Side-chain choices for a minibinder against Caenorhabditis phosphoserine phosphatase

The surface covered on Caenorhabditis phosphoserine phosphatase combined loops rich in charged residues with a neighbouring, partly hydrophobic helix. The binder lay across it with an N-terminal loop and two helices.

Target sequence: MQQHQQQYYLFLATLIMIRVALPTTASAIPRSISTSPGETISKNHEEEVKRVWRKADAVCFDVDSTVCQDEGIDELAAYLGVGEAVANVTRTAMNGNARFRDALAARLQVMKPNHEQLEQFVNISKPKLTVGIRELVSRLHARGTHVYLVSGGFRRLILPVAELLGIEKSRIYANEILFDKFGKYHGFDTSELTSDSGSKETGKPAVIALLKKMYNYKTVVMVGDGATDVEASPPADAFIGFGGNVIREGVKARAKWYVTDFDVLRKDLDHDESDIDDE

Starting binder: MNFYSSDDPERYRIKIEQLKGYIERYEDWLAASSDGDARKRIKANIKSFKKRLKYNIEELKKLL

The predicted pose of the binder on its target:
């Protein structure tokens, strides 16, 4: 688990608590079930997200535990024979409040993958796509919706996933492992927006803001399983929580629309405004 | 600065376009910011993006 994801959780929770403290502003309707902003999503909020979903110009997906069943860095660590050592460093970083960059650096310092090792891993591994994602992306493309992959994972591991889904390389925003001219591990690219966290001006929110500005998208949706995905809205016009691989209760509680099956999202795209009364 | 190995010119073209977008957005953010610590961080990021941009342009030229 990335330490910067936990820092994002703390930052976002603080902002929510400030806004939630607005119960002192008479948001205190004393319904036994619906008296605080921390309540689970109602049908009205879910229906609002569905309307945004149906008109999205672009959809951004997290990769690990969303588009793919697994976490790519953990699979690479296992391939290198250092899975437990990386897991120990990850646990220590989460307990010690390390920033996302510092936690990423610590894990990579244990792994020190060289270029040849990374390429060999990619050549022998097969991405485990989440059930229903191929059909969903195909449907989005058929509707003219732009699809992006926005991930804290590594671009080289994501390239085969994008290829399988028909997503252009230019639509990947992800981290990059660096090598010197001899192919020896040389850190990671700190110029990638996904390598940083802790504000709306970095990380996944910054990627989505950039996409909206560069391509003049009116409506952008973020789909993912983690708190960093929740934090991307805004500037994403909606967040959809995905729990088909892992259910993170804090994310589920905050998602206005939460699904465990991508077919739910795909079938909703067939919603016909003229037929809505039959439902 | 930091390196990566690629024989694919498209990889560098993509990174170049992304970095141009990053620089433009951070320059806008800097123009809107009055907090001294935030301005220092934003300037440092712009400097890093520009250095990385120069690197990618130079690597692309080697492949062409």
């Amino acid at each position: 688990m990335q330490q910067h994801q936990q820092q994002y959780y703390l930052f976002l929770a603080t902002l929510i608590m400030i806004r939630v403290a607005l119960p002192t502003t008479a948001s205190a309707i004393p319904r036994s079930i619906s008296t605080s902003p921390g309540e689970t999503i109602s049908k009205n909020h879910e229906e609002e997200v569905k309307r945004v979903w149906r008109k999205a110009d672009a959809v951004c997906f997290d990769v690990d535990s969303t588009v793919c069943q697994d976490e790519g860095i953990d699979e690479l660590a296992a391939y290198l024979g250092v899975g437990e050592a990386v897991a120990n460093v990850t646990r220590t970083a989460m307990n010690g409040n390390a920033r996302f960059r510092d936690a990423l650096a610590a894990r990579l310092q244990v792994m020190k993958p060289n270029h040849e090792q990374l390429e060999q891993f990619v050549n022998i591994s097969k991405p485990k796509l989440t059930v229903g994602i191929r059909e969903l992306v195909s449907r989005l493309h058929a509707r003219g919706t732009h699809v992006y992959l926005v991930s804290g994972g590594f671009r080289r591991l994501i390239l085969p996933v994008a290829e399988l889904l028909g997503i252009e390389k230019s639509r990947i925003y992800a981290n990059e492992i660096l090598f010197d001219k001899f192919g020896k591990y040389h850190g990671f690219d700190t110029s990638e927006l996904t390598s940083d966290s802790g504000s709306k001006e970095t990380g996944k929110p910054a990627v989505i803001a950039l996409l909206k500005k560069m391509y003049n998208y009116k409506t952008v949706v973020m789909v993912g399983d983690g708190a960093t995905d929740v934090e991307a809205s805004p500037p994403a016009d909606a967040f959809i929580g995905f729990g088909g691989n892992v259910i993170r209760e804090g994310v589920k509680a905050r998602a206005k629309w939460y699904v465990t099956d991508f077919d739910v999202l795909r079938k909703d795209l067939d919603h016909d405004e003229s037929d809505i009364d039959d439902e | 600065m930091n390196f990566y190995s690629s024989d694919d010119p498209e990889r560098y073209r993509i990174k170049i376009e992304q970095l141009k977008g990053y620089i433009e957005r951070y320059e806008d953010w800097l123009a809107a910011s009055s907090d001294g610590d935030a301005r220092k961080r934003i300037k440092a990021n712009i400097k890093s993006f520009k250095k990385r941009l120069k690197y990618n342009i130079e690597e692309l030229k080697k492949l062409l």

All structures and effects described here came from computation, and none from experiment. Each design was made from the best one so far, called the parent, and compared with it. Substitutions were always in the 64-residue binder, and any higher residue number belongs to the target.

1. N2Y, F3L and K15M greatly reduced predicted binding. In the parent's loop, N2 grazed L178 and H186, while F3 rested on D180 and hydrogen-bonded to F179, backbone to backbone. K15, in the first helix, formed salt bridges with D189 and E192 and a hydrogen bond to S191. Methionine cannot supply that charge, a plausible cost, but the variant could not be placed reliably, so its contacts were unknown.

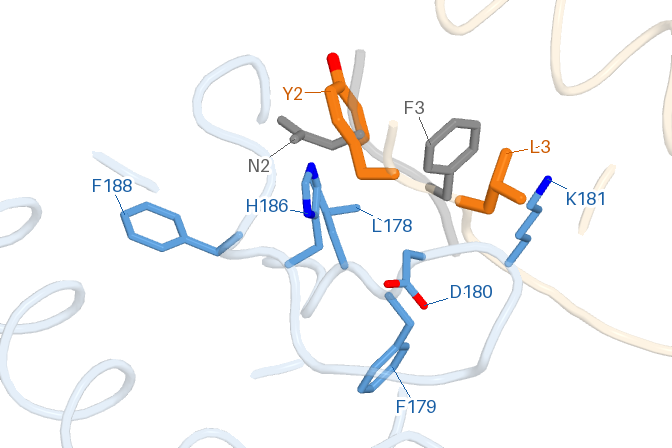
F3L and N2Y near target L178, F179, D180 and H186, with old side chains gray, new ones orange and target residues blue. The close-ups each come from a single predicted structure, whose polar contacts are dashed; the text follows the consensus of the predictions, so the two can differ.

2. I14L, K15N and Y22I, all in the first helix, came out far behind in the prediction. I14 had lain against K169 and S170, and Y22 against Y173, L193 and L210, with a hydrogen bond to E192. No dependable arrangement emerged. The missing charge at position 15 was again a suspect, though the three effects could not be separated.

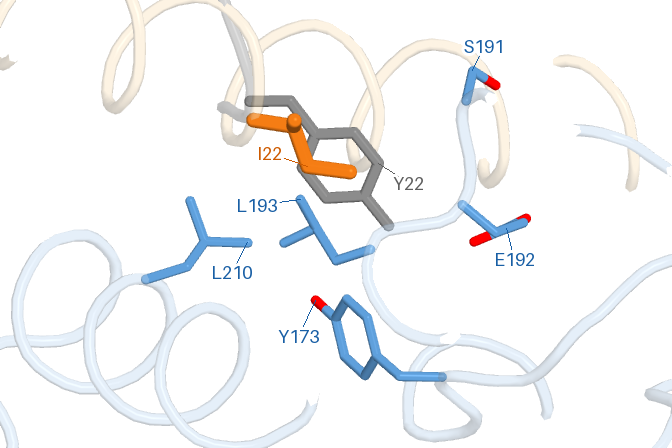
Y22I overlaid on the parent's pose, near target Y173, E192, L193 and L210.

3. F3I, Y22F and E24R were predicted to destabilize the complex severely. E24, in the first helix, had leaned on K213, where arginine would bring two positive charges together. The other substitutions removed the ring of F3 and the hydroxyl of Y22. Without a trustworthy model, the cause stayed open.

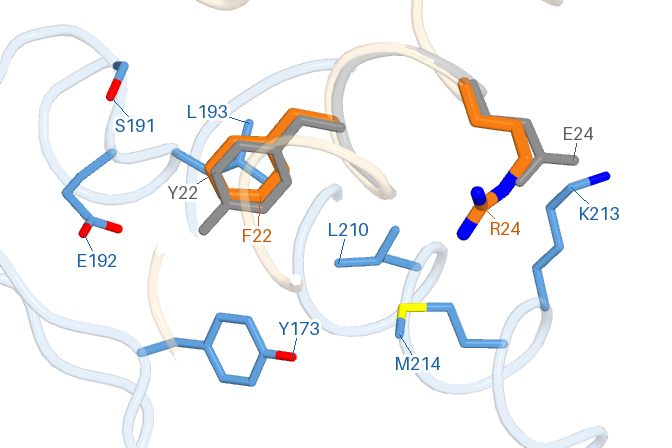
Y22F and E24R on the parent's pose, near target Y173, E192, L193 and K213.

4. K15E with E24D was expected to reduce affinity sharply. Glutamate at position 15 would face the acidic D189 and E192, probably turning attraction into repulsion, whereas aspartate at 24 kept its charge and only shortened the reach toward K213. The charge reversal was the likelier cause, although the binder's placement was uncertain.

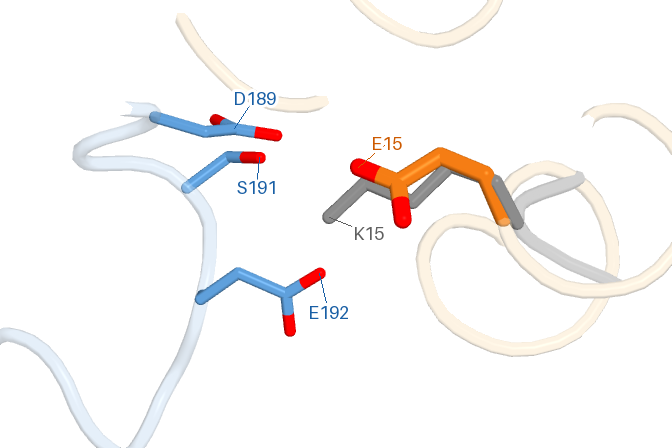
K15E on the parent's pose, beside target D189, S191 and E192.

5. I14Q, K15H and L19Y were far inferior by the score. Glutamine put a polar group where I14 had packed, and tyrosine added bulk at a first-helix position that had only brushed S191. Histidine, shorter than lysine and mostly neutral, was presumably a poor partner for D189 and E192. No reliable structure was available to check this.

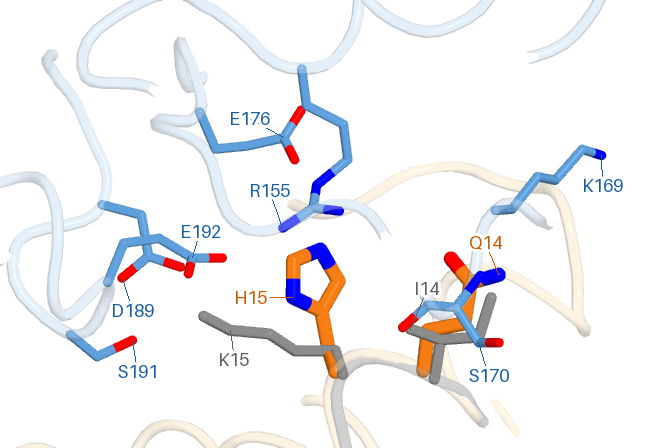
K15H and I14Q on the parent's pose, near target K169, S170, D189 and E192.

6. With Q18N and F49L, predicted binding fell steeply. Q18, in the first helix, had hydrogen-bonded to the backbone of I172 and touched Y173, while F49, in the second, covered S191. Both replacements were smaller and may have left gaps, but the model was too uncertain to show any.

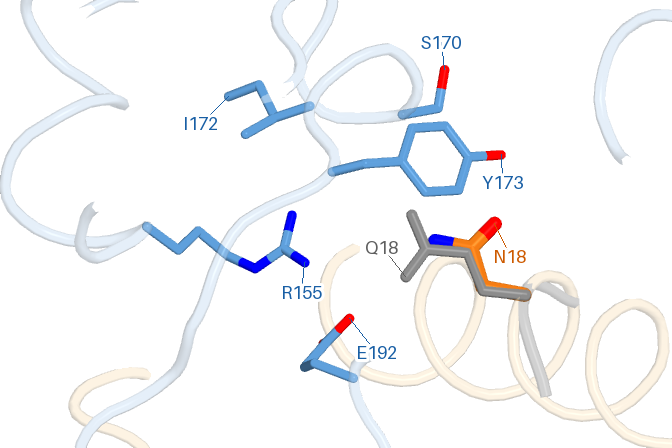
Q18N on the parent's pose, beside target I172 and Y173.

7. I14Y and Y22F left the design far behind in the prediction. A tyrosine ring may have been too bulky where I14 met K169 and S170. Phenylalanine at 22 could not hydrogen-bond to E192, but with two substitutions and no settled pose, this did not show that the bond was needed.

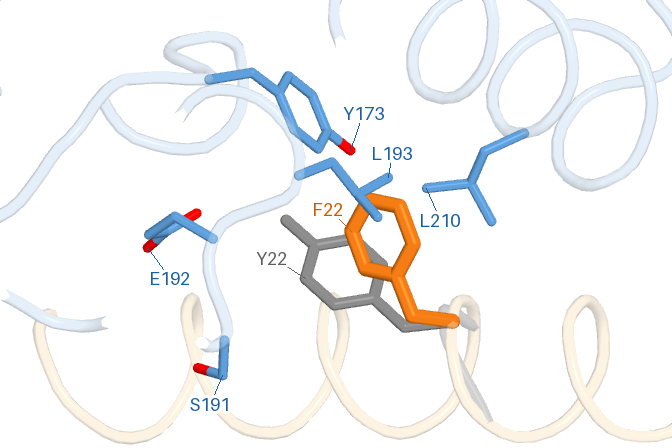
Y22F on the parent's pose, among target Y173, E192, L193 and L210.

8. E10K, L19Q and Y26N were predicted to destabilize the complex greatly. Along the first helix, E10 had lightly touched K169, L19 had skimmed S191, and Y26 had contacted L193 and hydrogen-bonded to the backbone of E201. Lysine near K169 could have been repulsive, but no credible placement was found and the old contacts did not identify a cause.

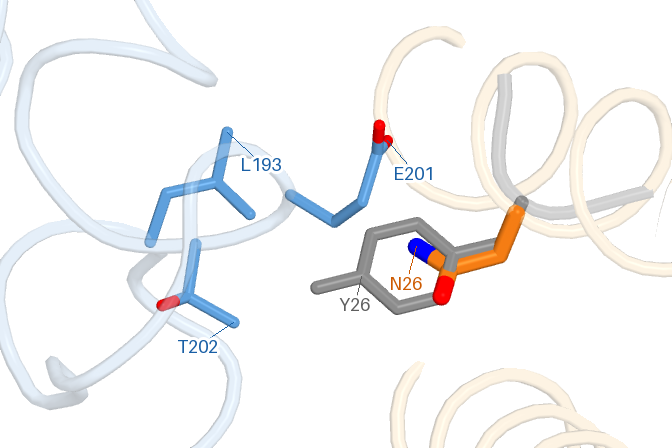
Y26N on the parent's pose, near target L193, E201 and T202.

9. G21Q with Y22L was much inferior by the score. G21, in the first helix, had sat just within reach of L210 and M214, so a long polar side chain might have crowded that hydrophobic patch. Leucine offered a nonpolar partner for L193 and L210, but its actual packing could not be established.

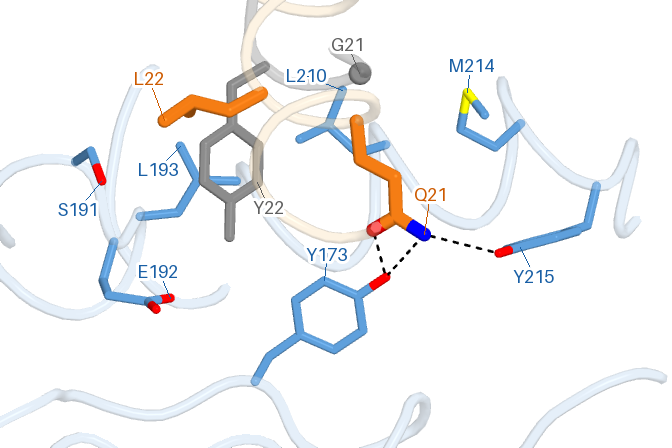
Y22L and G21Q near target Y173, L193, L210 and M214.

10. F3Y and I14E were expected to reduce affinity greatly. Tyrosine added a hydroxyl near D180. Glutamate might in principle have paired with K169, yet no convincing complex formed in the model. One reading was that position 14 depended on the shape and nonpolar surface of isoleucine, though F3Y could equally have contributed.

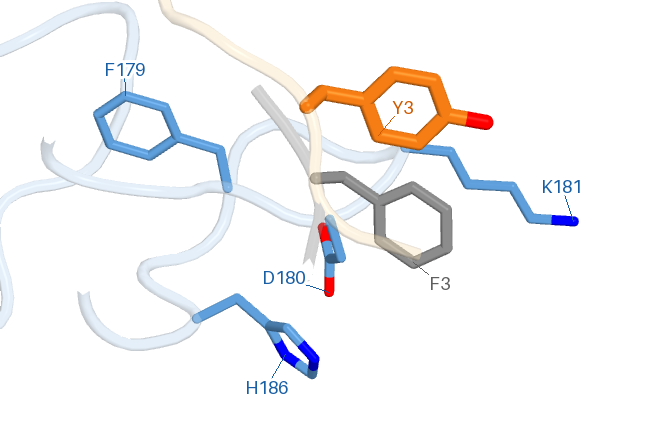
F3Y beside target F179, D180, K181 and H186.

11. Y26V, S48Q and R52K left predicted binding essentially unchanged. Valine gave up the contacts with L193 and E201. In the second helix, Q48 hydrogen-bonded to T190, which serine had scarcely reached, and K52 kept the D189 salt bridge and S191 contact while losing L178. Elsewhere, Y4 gained a hydrogen bond to D189, and R25 reached A206 and the backbone of K200. Gains and losses may have cancelled, and the starting design remained the parent.

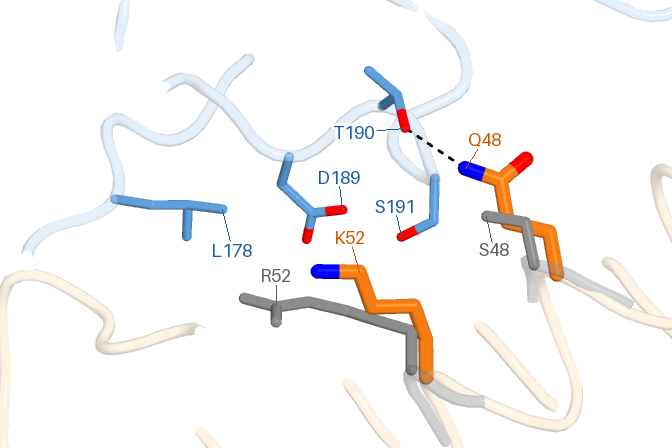
R52K and S48Q near target L178, D189, T190 and S191.

12. I14E, F49S and R52Y reduced predicted binding drastically. Serine offered little to replace the ring lying on S191, and tyrosine, unlike lysine in the previous design, could not form a salt bridge with D189. Either loss could have mattered, as could the recurring I14E, and the new contacts were unresolved.

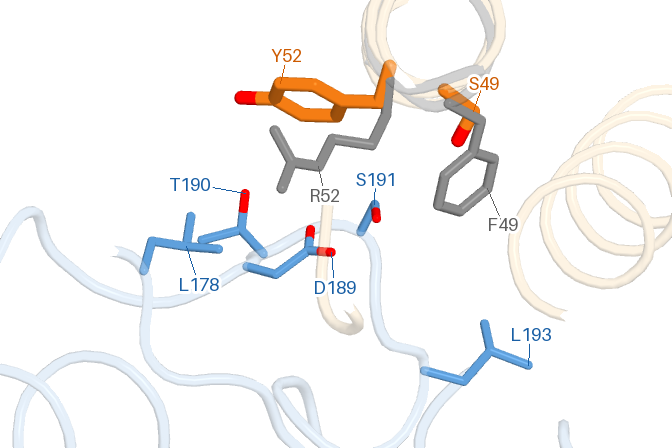
R52Y and F49S on the parent's pose, near target L178, D189 and S191.

13. S5L, Y22V and E24G greatly improved predicted binding. In the loop, S5 had hardly met H115, whereas leucine packed against H115 and F179 and made a backbone hydrogen bond to H115. V22 retained L193 and L210 without the Y173 contact or the E192 hydrogen bond, so tyrosine was dispensable here. G24 only grazed K213. Y4 also gained a hydrogen bond to D189 and R25 a contact with A209, while Y26 and R52 lost some packing. Better anchoring of the loop was a plausible explanation, though no substitution was tested alone. This design became the parent.

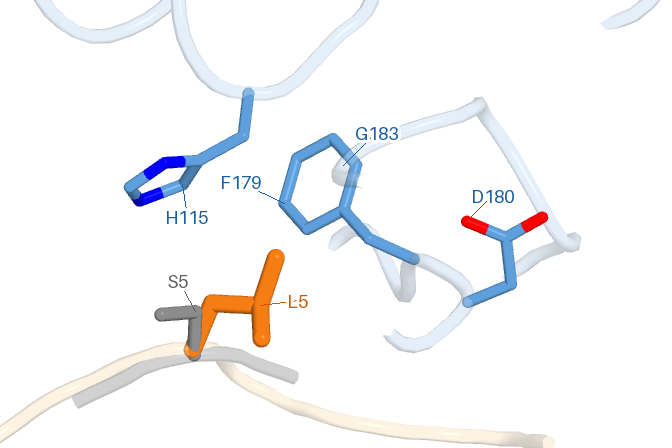
S5L beside target H115, F179 and D180.

14. F3Y, Y4H and R41H came out far behind the new parent in the prediction, with the binder in a different pose. F3 had lain along F179, D180 and K181, but Y3 took over the former partners of Y4, touching E176 and L178 and hydrogen-bonding to D189. H4 made no lasting contact. H41, in the second helix, just reached target Q7, where arginine had had no steady partner. The loop's fit seemed to depend on its original aromatic pair, and the parent was kept.

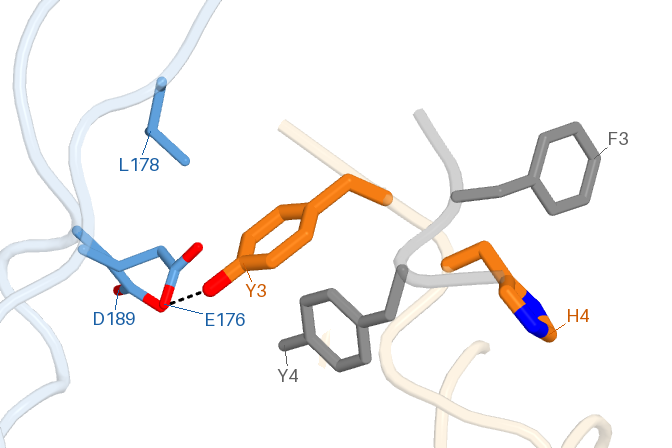
F3Y and Y4H near target E176, L178 and D189, with the old binder laid onto the new pose.

15. G24E and R25L were predicted to stabilize the complex. The restored glutamate touched K213 only lightly, as glycine had. Leucine, in the first helix, met the same A209, L210 and K213 as arginine, and probably suited their nonpolar surfaces without placing a positive charge beside K213. The loop also shifted: Y4 took over the backbone pairing with F179 from F3 and contacted H115, while F3 replaced N2 on L178. Both substitutions were carried forward, their separate contributions unknown.

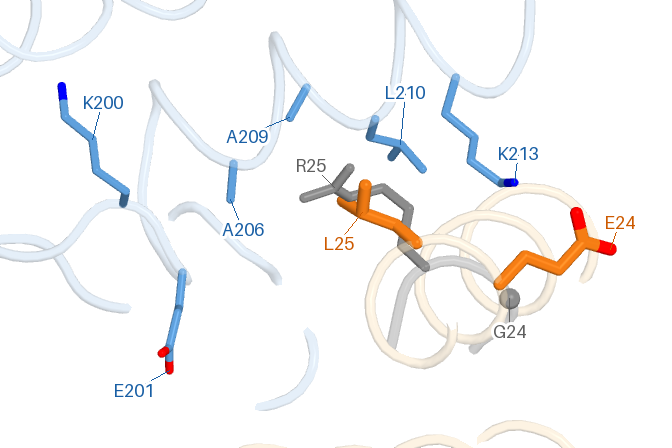
R25L and G24E near target A209, L210 and K213.

16. Q18F with A32T was about level with the parent by the score. Phenylalanine lost the hydrogen bond to the I172 backbone but kept Y173 and added E192, L193 and L210, so broader packing apparently offset the polar contact. Position 32, in the first helix, had no steady target partner with either residue. Neither substitution was retained.

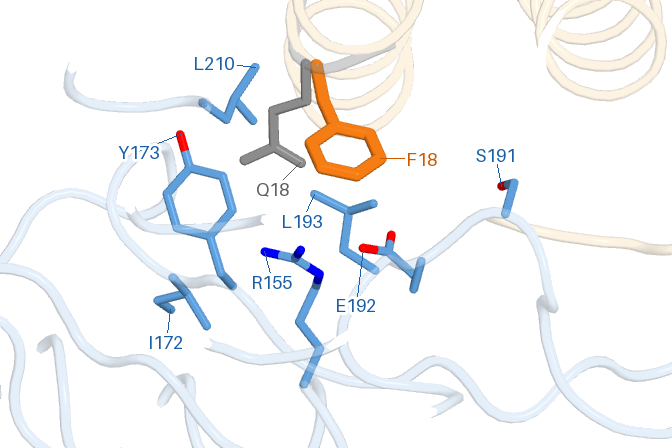
Q18F among target I172, Y173, E192, L193 and L210.

The best overall was design 15, which differed from the start by S5L, Y22V and R25L and was far superior to it in predicted binding.

Final binder: MNFYLSDDPERYRIKIEQLKGVIELYEDWLAASSDGDARKRIKANIKSFKKRLKYNIEELKKLL

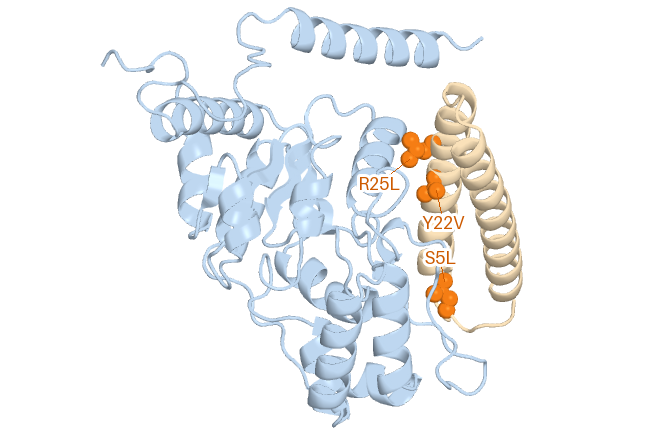
The whole final complex, with the target pale blue, the binder pale orange and the side chains changed by S5L, Y22V and R25L as orange spheres.

Overall, the predictions favored positive charges facing the target's acidic loop: K15 against D189 and E192, arginine or lysine at 52 against D189, and R11, which was never varied, against E176. They also favored aliphatic side chains, with I14 on K169 and S170, V22 on L193 and L210, and L25 on A209, L210 and K213. The preferred binder loop carried aromatic F3 and Y4 followed by L5, which ended up against E176, and paired its backbone with F179. F49 covered S191, and the unvaried D28 and W29 met K213 and the patch around A206. Position 18 accepted either glutamine's hydrogen bond or phenylalanine's packing.

The changes to avoid, by these predictions, were removing the positive charge at 15 or 52 and replacing F3, I14 or F49. Every such design fell far behind, although each carried other substitutions too, so these were patterns across designs and not isolated effects.